The surface covered by this nanobody is a patch of helices and loops, part acidic and part hydrophobic, on a barstar (barnase inhibitor) domain-containing protein from Bacillaceae. All structures here, and all gains, losses and ties, are computed rather than measured.

Target sequence: MSNEHESIIVIDVSNIYNAKELHLLLKEKLEFLDLYVENWDAFWDCITGFVCPLPNKMIFDGWSKFEKRLPRDTKIMKECLLDYNEEDRKDPEWKSEFLFN

Starting nanobody: QVQLVESGGGLVQAGDSLRLSCAASGRTRRSGPLGWFRQALGKEREFVAVIFGATGITYYTDSVKGRFTISRDNAKNTVYLQMNSLKPEDTAVYYCARVILEYYYVNPEYFRGEYWGQGTQVTVSS

Computed backbone of the complex, before any changes:
């Protein structure tokens, strides 16, 4: 977001055990500064309201165990990311690839 | 493909109220920020108000604070601009748009719009 060389980002969730840790990780990795409180409404408003698109590719490492630890939050987050790709203002160049490893 | 259609404009007198509507159509599970811009004759389009779709946070340009209120009806996928205590300087074509904040800080100077509607004329006579 601050640099074109960050078009691929790896988000390691293997040691994330609660929603607060998840939101802090996302805030750090995606550089959310304004509007961010630790909830999914703020996440949505940040990824859709500010100019910088999400990285071209986001890789979530440690997904399978993480999803079992936080099933509700992972479902909501995944839905936000997929909805981001379907946002009508985004052209095909702005769509992101999400890998859940 | 979001399509935005404005309505509710008209000719009113100073001190009157008017409510503009912006109907959004197209398939979207949730929309991003929507807002209003206006363009007076011979001037550049300027930001008026924005509402964020999920948090409901709002921002207004200084000249309309306390007089205009932006709101959203998610069931109807419609955004409203309630304009009270209208002044002749509010005369403009009002456009609904998807609002984008240019940088990671809130400064109306950096608000941009896209997916513009066709606009609705508001004329306030003295």
């Amino acid at each position: 977001m601050s640099n074109e060389h960050e078009s691929i980002i790896v988000i390691d969730v293997s040691n994330i055990y609660n929603a607060k840790e998840l939101h802090l990780l996302l805030k750090e990795k995606l550089e959310f500064l304004d509007l961010y409180v630790e909830n999914w409404d703020a996440f949505w408003d940040c990824i859709t309201g500010f100019v910088c698109p999400l990285p071209n590719k986001m890789i979530f490492d440690g997904w399978s165990k993480f999803e079992k630890r936080l099933p509700r939050d992972t479902k909501i987050m995944k839905e936000c990311l997929l909805d981001y790709n379907e946002e009508d203002r985004k052209d095909p160049e702005w769509k992101s690839e999400f890998l859940f490893n | 493909q979001v399509q935005l259609v404005e309505s509710g404009g008209g000719l009113v007198q100073a001190g009157d109220s008017l409510r503009l509507s912006c109907a959004a159509s197209g398939r979207t599970r949730r929309s991003g920020p929507l807002g209003w811009f206006r363009q007076a004759l011979g001037k550049e389009r300027e930001f008026v108000a924005v509402i964020f779709g999920a948090t409901g946070i709002t921002y207004y340009t200084d000249s309309v604070k306390g007089r205009f209120t932006i709101s959203r009806d998610n069931a109807k996928n419609t955004v409203y601009l309630q304009m009270n205590s209208l002044k002749p300087e509010d005369t403009a074509v009002y456009y609904c748009a998807r609002v984008i904040l240019e940088y990671y800080y809130v400064n109306p100077e950096y608000f941009r719009g896209e997916y513009w509607g066709q606009g609705t004329q508001v004329t306030v006579s003295s």

Numbering is sequential along each chain, not by an antibody scheme. Mutations are always in the binder, and each candidate derives from the incumbent, the best design so far.

## Candidate 1: positions 28 and 29

Here Thr28→Ser/Arg29→Trp is examined. In CDR1, Thr28 grazes target Glu87, and Arg29 forms a salt bridge with target Asp83. Predicted binding is diminished, and the incumbent stays. No reliable pose emerges. Losing the charge pair is a plausible cause, though neither mutation is tested alone.

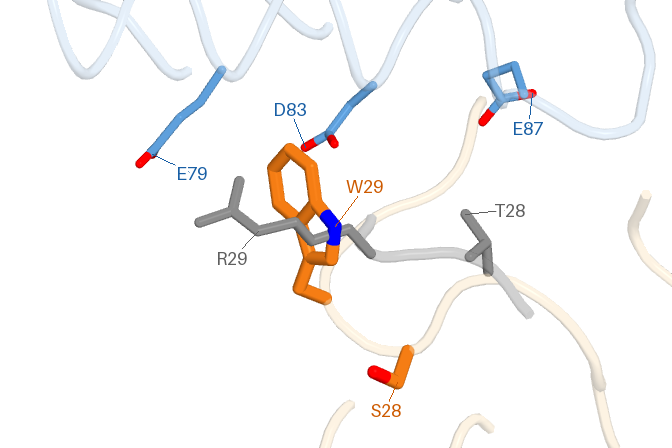
Thr28→Ser/Arg29→Trp laid onto the earlier pose, with old side chains gray, new ones orange, and target Glu79, Asp83 and Glu87 blue. Only one of the repeated predictions is pictured each time, with dashes for its possible hydrogen bonds; the description keeps to bonds found in a majority of the models.

## Candidate 2: position 104

The binder is changed by Tyr104→Arg, replacing a CDR3 ring that rests against target Met1. What follows for predicted binding is enhancement, and this becomes the incumbent. Arg104 lies against target Leu33. Binder Gly53 gains a backbone hydrogen bond to target Asp45, while binder Gly32 loses its own to target Glu87. Positive charge may suit this acidic neighbourhood.

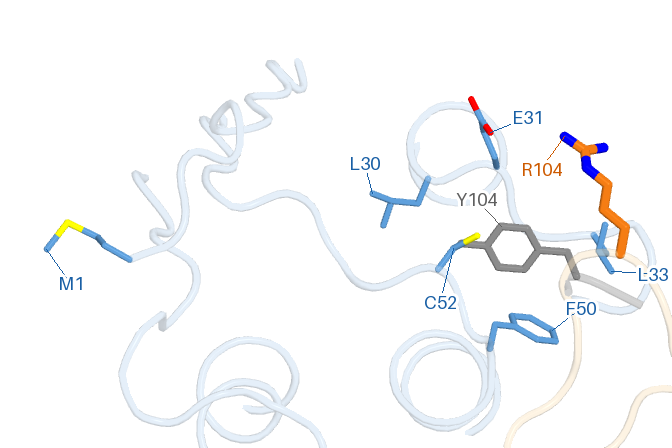
Tyr104→Arg beside target Met1, Glu31, Leu33 and Phe50.

## Candidate 3: positions 32 and 53

Gly32→Val/Gly53→Ser replaces a CDR1 glycine brushing target Thr48 and Glu87, and a CDR2 glycine whose backbone bonds to target Asp45. Given these mutations, the model expects diminished binding, so both are dropped. Val32 meets target Glu87, but Ser53 loses the hydrogen bond, and neighbouring binder residues Pro33 and Ala54 lose packing. The added side chains may displace the loops.

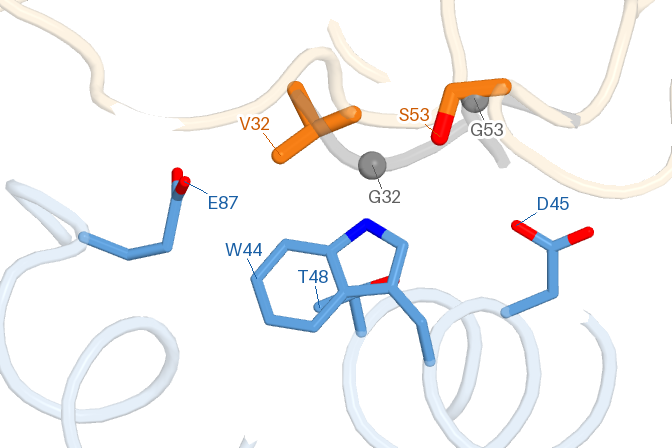
Gly32→Val/Gly53→Ser with target Trp44, Asp45, Thr48 and Glu87.

## Candidate 4: position 98

Arg98→Tyr removes a CDR3 arginine that hydrogen-bonds to the target's Thr48 backbone, pairs with its Glu87 and lies against its like-charged Arg89. The variant shows far poorer predicted binding and is discarded. It cannot be placed with confidence. The arginine's polar bonds probably outweigh any repulsion.

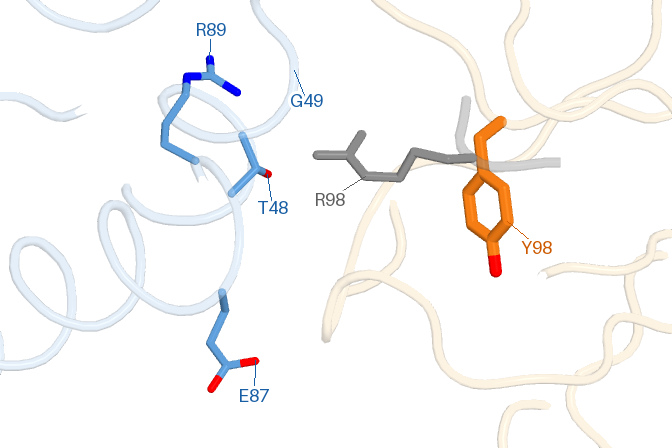
Arg98→Tyr with target Thr48, Glu87 and Arg89.

## Candidate 5: positions 28 and 31

Thr28→Glu/Ser31→Asp alters a threonine resting on target Asp88 and a serine whose backbone bonds to target Trp44. For this variant, we expect binding far weaker than the incumbent's, and it is set aside. No dependable pose is found; the new carboxylates may be repelled by the target's acids.

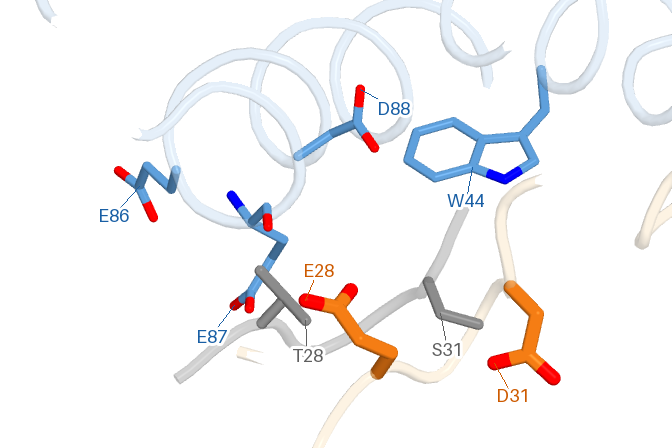
Thr28→Glu/Ser31→Asp near target Trp44, Glu86, Glu87 and Asp88.

## Candidate 6: positions 30 and 55

Next comes Arg30→Asp/Thr55→Leu. Arg30 lies on target Trp44 and pairs with target Asp83; Thr55 nestles against target Asp41, Ala42 and Asp45, hydrogen-bonding to the last through backbone and side chain. Modelled binding gets much worse, and the incumbent stands. Without a trustworthy pose, the reversed charge and the lost hydroxyl both remain suspects.

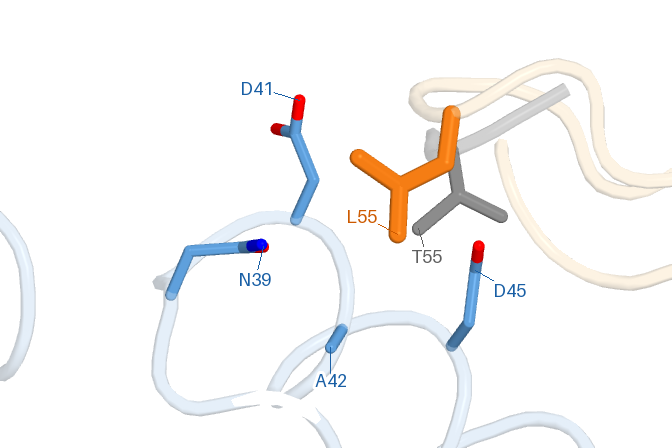
Thr55→Leu laid onto the earlier pose, near target Asp41, Ala42 and Asp45.

## Candidate 7: position 31

Here Ser31→Arg is examined, where the serine's backbone bonds to target Trp44. Computed binding is diminished, so serine stays. The bond survives, and binder Ile100 even gains contact with target Phe50. These contacts do not explain the decline.

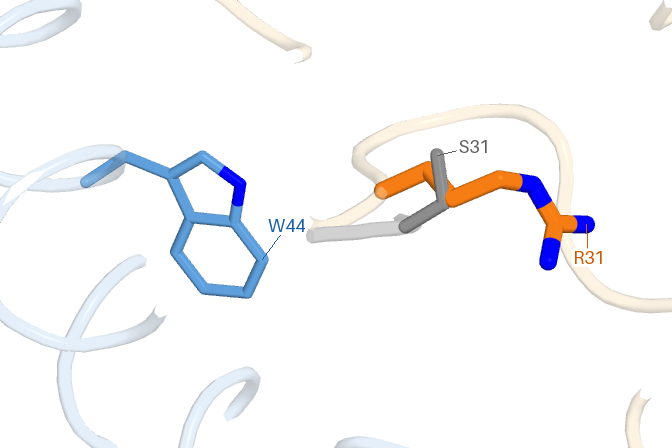
Ser31→Arg beside target Trp44.

## Candidate 8: positions 31 and 54

The binder is changed by Ser31→Gly/Ala54→Gly. The old residues make backbone hydrogen bonds to target Trp44 and Asp45 respectively, and Ala54 also touches target Asp41 and Trp44. Predicted binding is enhanced, and both mutations carry forward.

Both bonds persist, although the alanine's packing goes and binder Gly53 releases target Asp45. Binder Arg30 switches its salt bridge from target Asp83 to Asp41, and binder Arg104 now bonds to the backbone of target Pro53. Glycine's flexibility may let the loops resettle, but neither mutation can be credited alone.

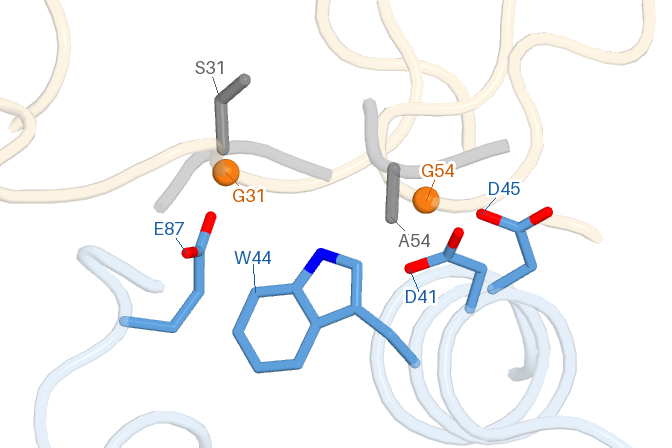
Ser31→Gly/Ala54→Gly with target Asp41, Trp44 and Asp45.

## Candidate 9: positions 52 and 101

Phe52→Ile/Leu101→Val alters a CDR2 ring seated on target Leu35 and Asp45, and a CDR3 leucine that touches target Gly49 and Phe50 while pairing backbones with target Gly49 and Val51. Given these mutations, the model expects greatly diminished binding, and neither is kept. The pose is uncertain. Smaller, β-branched side chains may fill these sites poorly or disturb the backbone pairing.

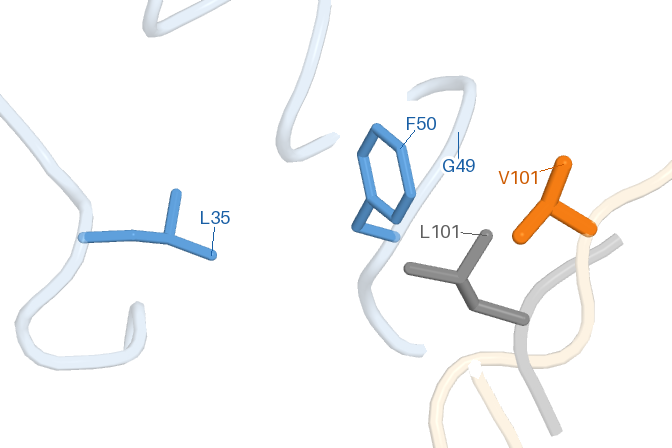
Leu101→Val with target Leu35, Gly49 and Phe50.

## Candidate 10: position 30

Arg30→Lys exchanges a residue that pairs with target Asp41 and lies on target Trp44. The variant shows essentially unchanged predicted binding, and the incumbent remains. Lysine reproduces both interactions, suggesting that either long, positive side chain serves.

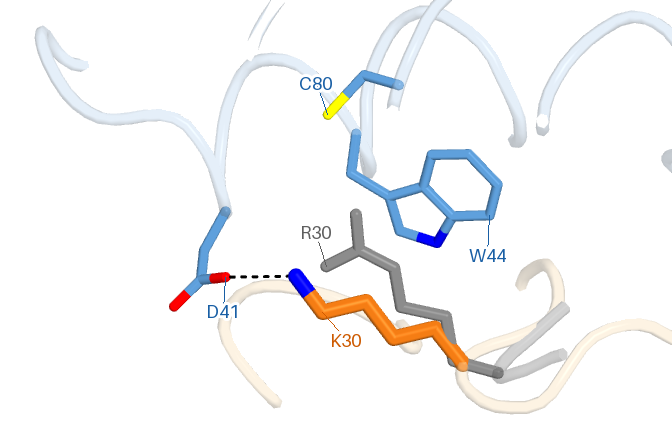
Arg30→Lys with target Asp41, Trp44 and Cys80.

## Candidate 11: positions 32 and 100

Gly32→Leu/Ile100→Phe replaces a glycine whose backbone again bonds to target Glu87 and an isoleucine touching target Val51. For this variant, we expect binding stronger than the incumbent's, and it takes over.

Leu32 rests against target Thr48 and Glu87, while Phe100 spans target Val51 and Arg89. Binder Arg30 trades target Asp41 for Glu79 and Asp83, and binder Arg104 adds a bond to the backbone of target Glu31. Broader packing plausibly helps, though the mutations' shares are unknown.

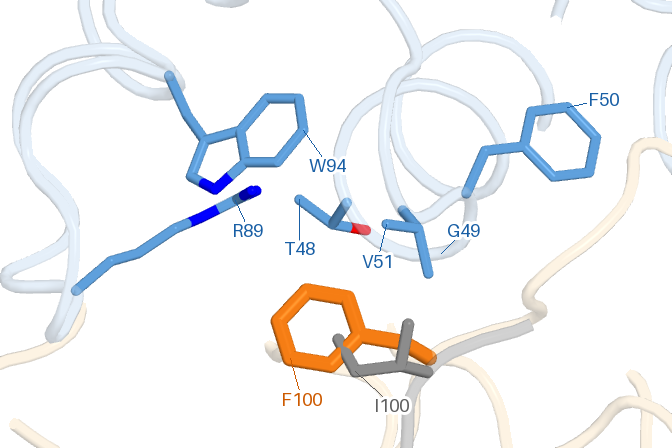
Ile100→Phe with target Phe50, Val51, Arg89 and Trp94.

## Candidate 12: position 52

Now Phe52→Asp replaces the ring lying on target Leu35 and Asp45. Predicted binding gets far worse, and phenylalanine is retained. No convincing pose results. Aspartate probably both forfeits the packing and repels target Asp45.

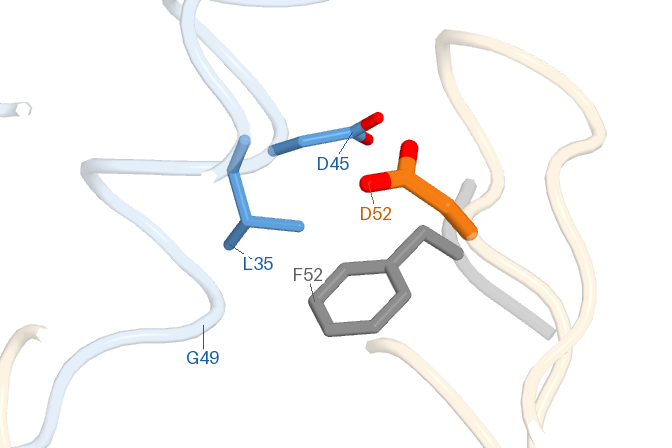
Phe52→Asp laid onto the earlier pose, near target Leu35, Asp45 and Gly49.

## Candidate 13: position 99

Here Val99→Tyr is examined, at a CDR3 site only skimming target Thr48 and Gly49. Modelled binding is sharply diminished, so valine stays. Tyrosine hardly reaches the target, yet binder Phe52 and Tyr59 leave target Leu35, and binder Arg30 loses target Glu79. The bulky ring may act indirectly by rearranging the loops.

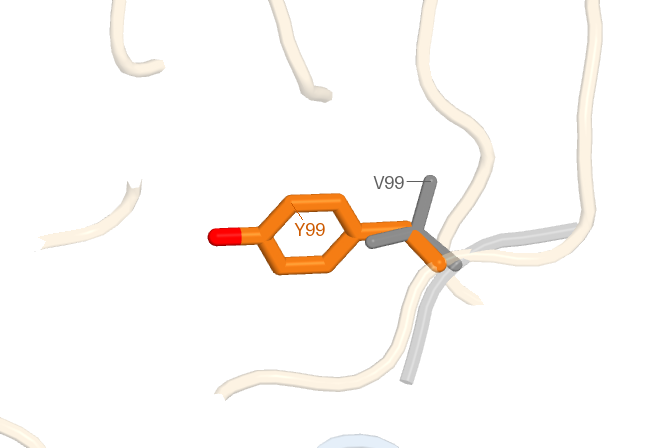
Val99→Tyr, with no target residue near enough to draw.

## Candidate 14: positions 100 and 104

The binder is changed by Phe100→Leu/Arg104→Pro. Phe100 touches target Val51 and Arg89; Arg104 hydrogen-bonds to the target backbone at Leu30, Glu31, Cys52 and Pro53. What follows is a predicted impairment, and the incumbent holds. Leu100 contacts target Gly49, Phe50 and Val51, and Pro104 meets target Leu33 and Phe50. Proline cannot donate hydrogen bonds, which likely contributes.

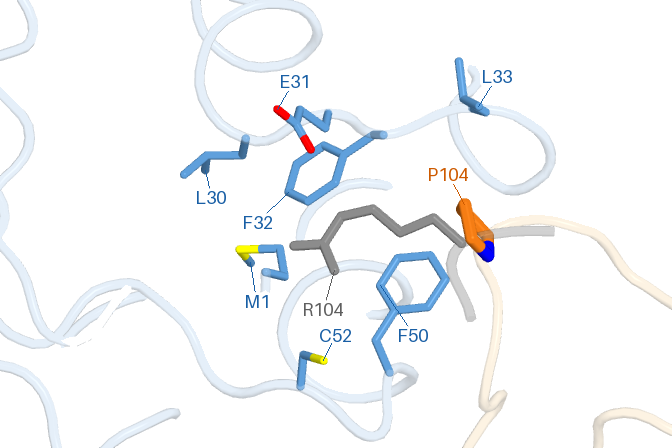
Arg104→Pro with target Leu30, Glu31, Leu33, Phe50 and Cys52.

## Candidate 15: positions 55 and 115

Thr55→Leu/Tyr115→Asp removes a hydroxyl bonded to target Asp45 and a CDR3 tyrosine that lies on target Arg89 and Lys90, bonding to the latter's backbone. Given these mutations, the model expects diminished binding, and neither is adopted. Leu55 keeps its backbone bond to target Asp45 but lacks the side-chain one, and Asp115 makes no lasting contact. Either loss could be responsible.

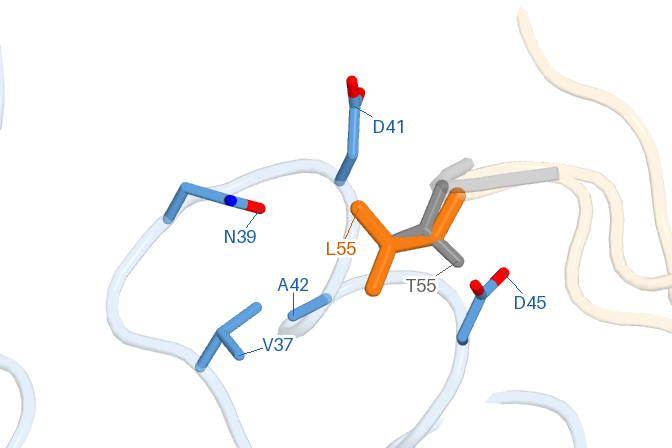
Thr55→Leu with target Asp41, Ala42 and Asp45.

## Candidate 16: positions 30 and 100

Arg30→Tyr/Phe100→Trp replaces the arginine engaging target Trp44, Glu79 and Asp83, and the ring spanning target Val51 and Arg89. The variant shows poorer computed binding and is dropped. The pose shifts: Tyr30 touches target Trp44 and Cys80 without salt bridges, and Trp100 merely grazes target Gly49 and Cys52. Lost charge, excess bulk or both may be at fault.

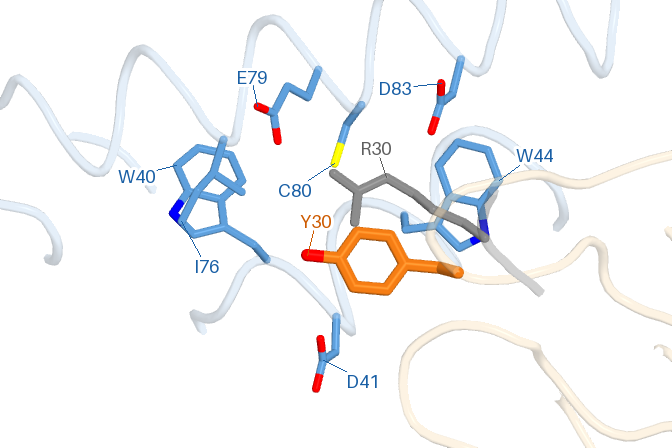
Arg30→Tyr with target Trp44, Glu79, Cys80 and Asp83.

## Candidate 17: positions 32 and 52

Leu32→Asn/Phe52→Leu changes the leucine against target Thr48 and Glu87 and the ring against target Leu35 and Asp45. For this variant, we expect far weaker binding than the incumbent's, so it is rejected. Asn32 scarcely reaches target Glu87, and Leu52 exchanges target Leu35 for Phe50. Poorer packing at either site may explain the fall.

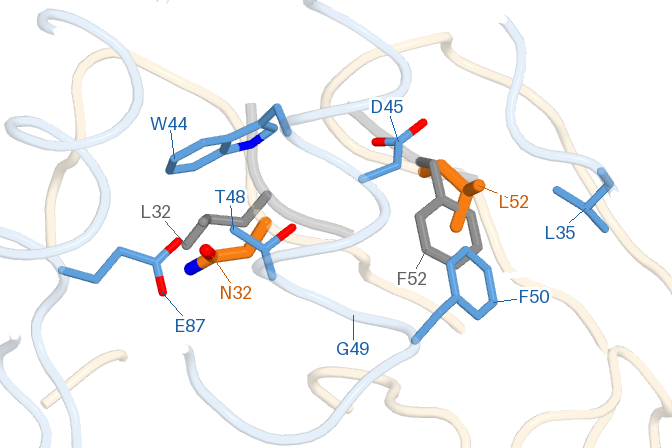
Leu32→Asn/Phe52→Leu with target Leu35, Asp45, Thr48, Phe50 and Glu87.

## Candidate 18: position 104

Now Arg104→Pro is made alone, removing the arginine that bonds to the target backbone and lies against target Glu31, Phe50 and Pro53. Predicted binding gets worse, and arginine stays. Proline only brushes target Phe50. The lost hydrogen bonds, perhaps with a stiffened loop, are the likely cause, and could also account for candidate 14.

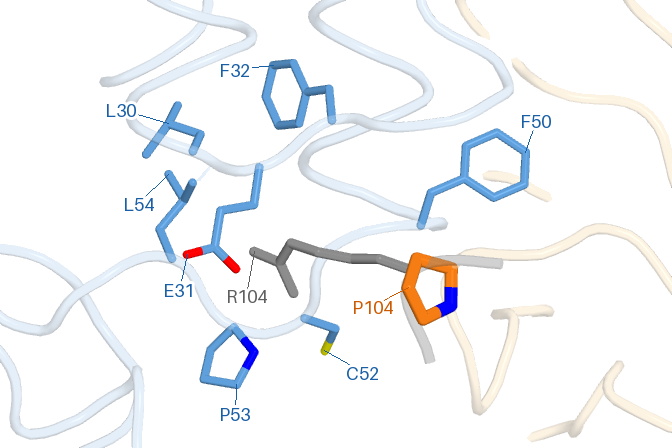
Arg104→Pro with target Leu30, Glu31, Phe50, Cys52 and Pro53.

## What the target wants

The best design is candidate 11, predicted to bind far better than the start, with a confidently modelled interface. It carries Ser31→Gly/Gly32→Leu/Ala54→Gly/Ile100→Phe/Tyr104→Arg.

Final sequence: QVQLVESGGGLVQAGDSLRLSCAASGRTRRGLPLGWFRQALGKEREFVAVIFGGTGITYYTDSVKGRFTISRDNAKNTVYLQMNSLKPEDTAVYYCARVFLEYRYVNPEYFRGEYWGQGTQVTVSS

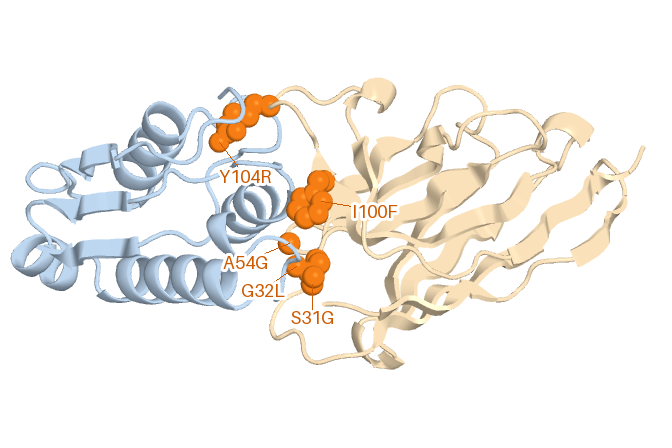
The final complex, with the target pale blue, the binder pale orange and side chains differing from the start as orange spheres.

The predictions favor positive binder side chains with specific partners: Arg98 at target Glu87, Arg104 along the target's loop backbone, and arginine or lysine at position 30 beside target Trp44 and nearby acids. They also favor an aromatic Phe52 on target Leu35 and a compact Val99.

On the less direct evidence of paired mutations, they favor a binder with charged Arg29, glycines at 31 and 54, hydrophobic Leu32, Phe100 and Leu101 around the target's Thr48–Val51 stretch, and Thr55 offering its hydroxyl to target Asp45. They disfavor acids in the contacting parts of CDR1 and CDR2, tyrosine at 98 or 99, proline at 104 and, acidic as this surface is, arginine at 31.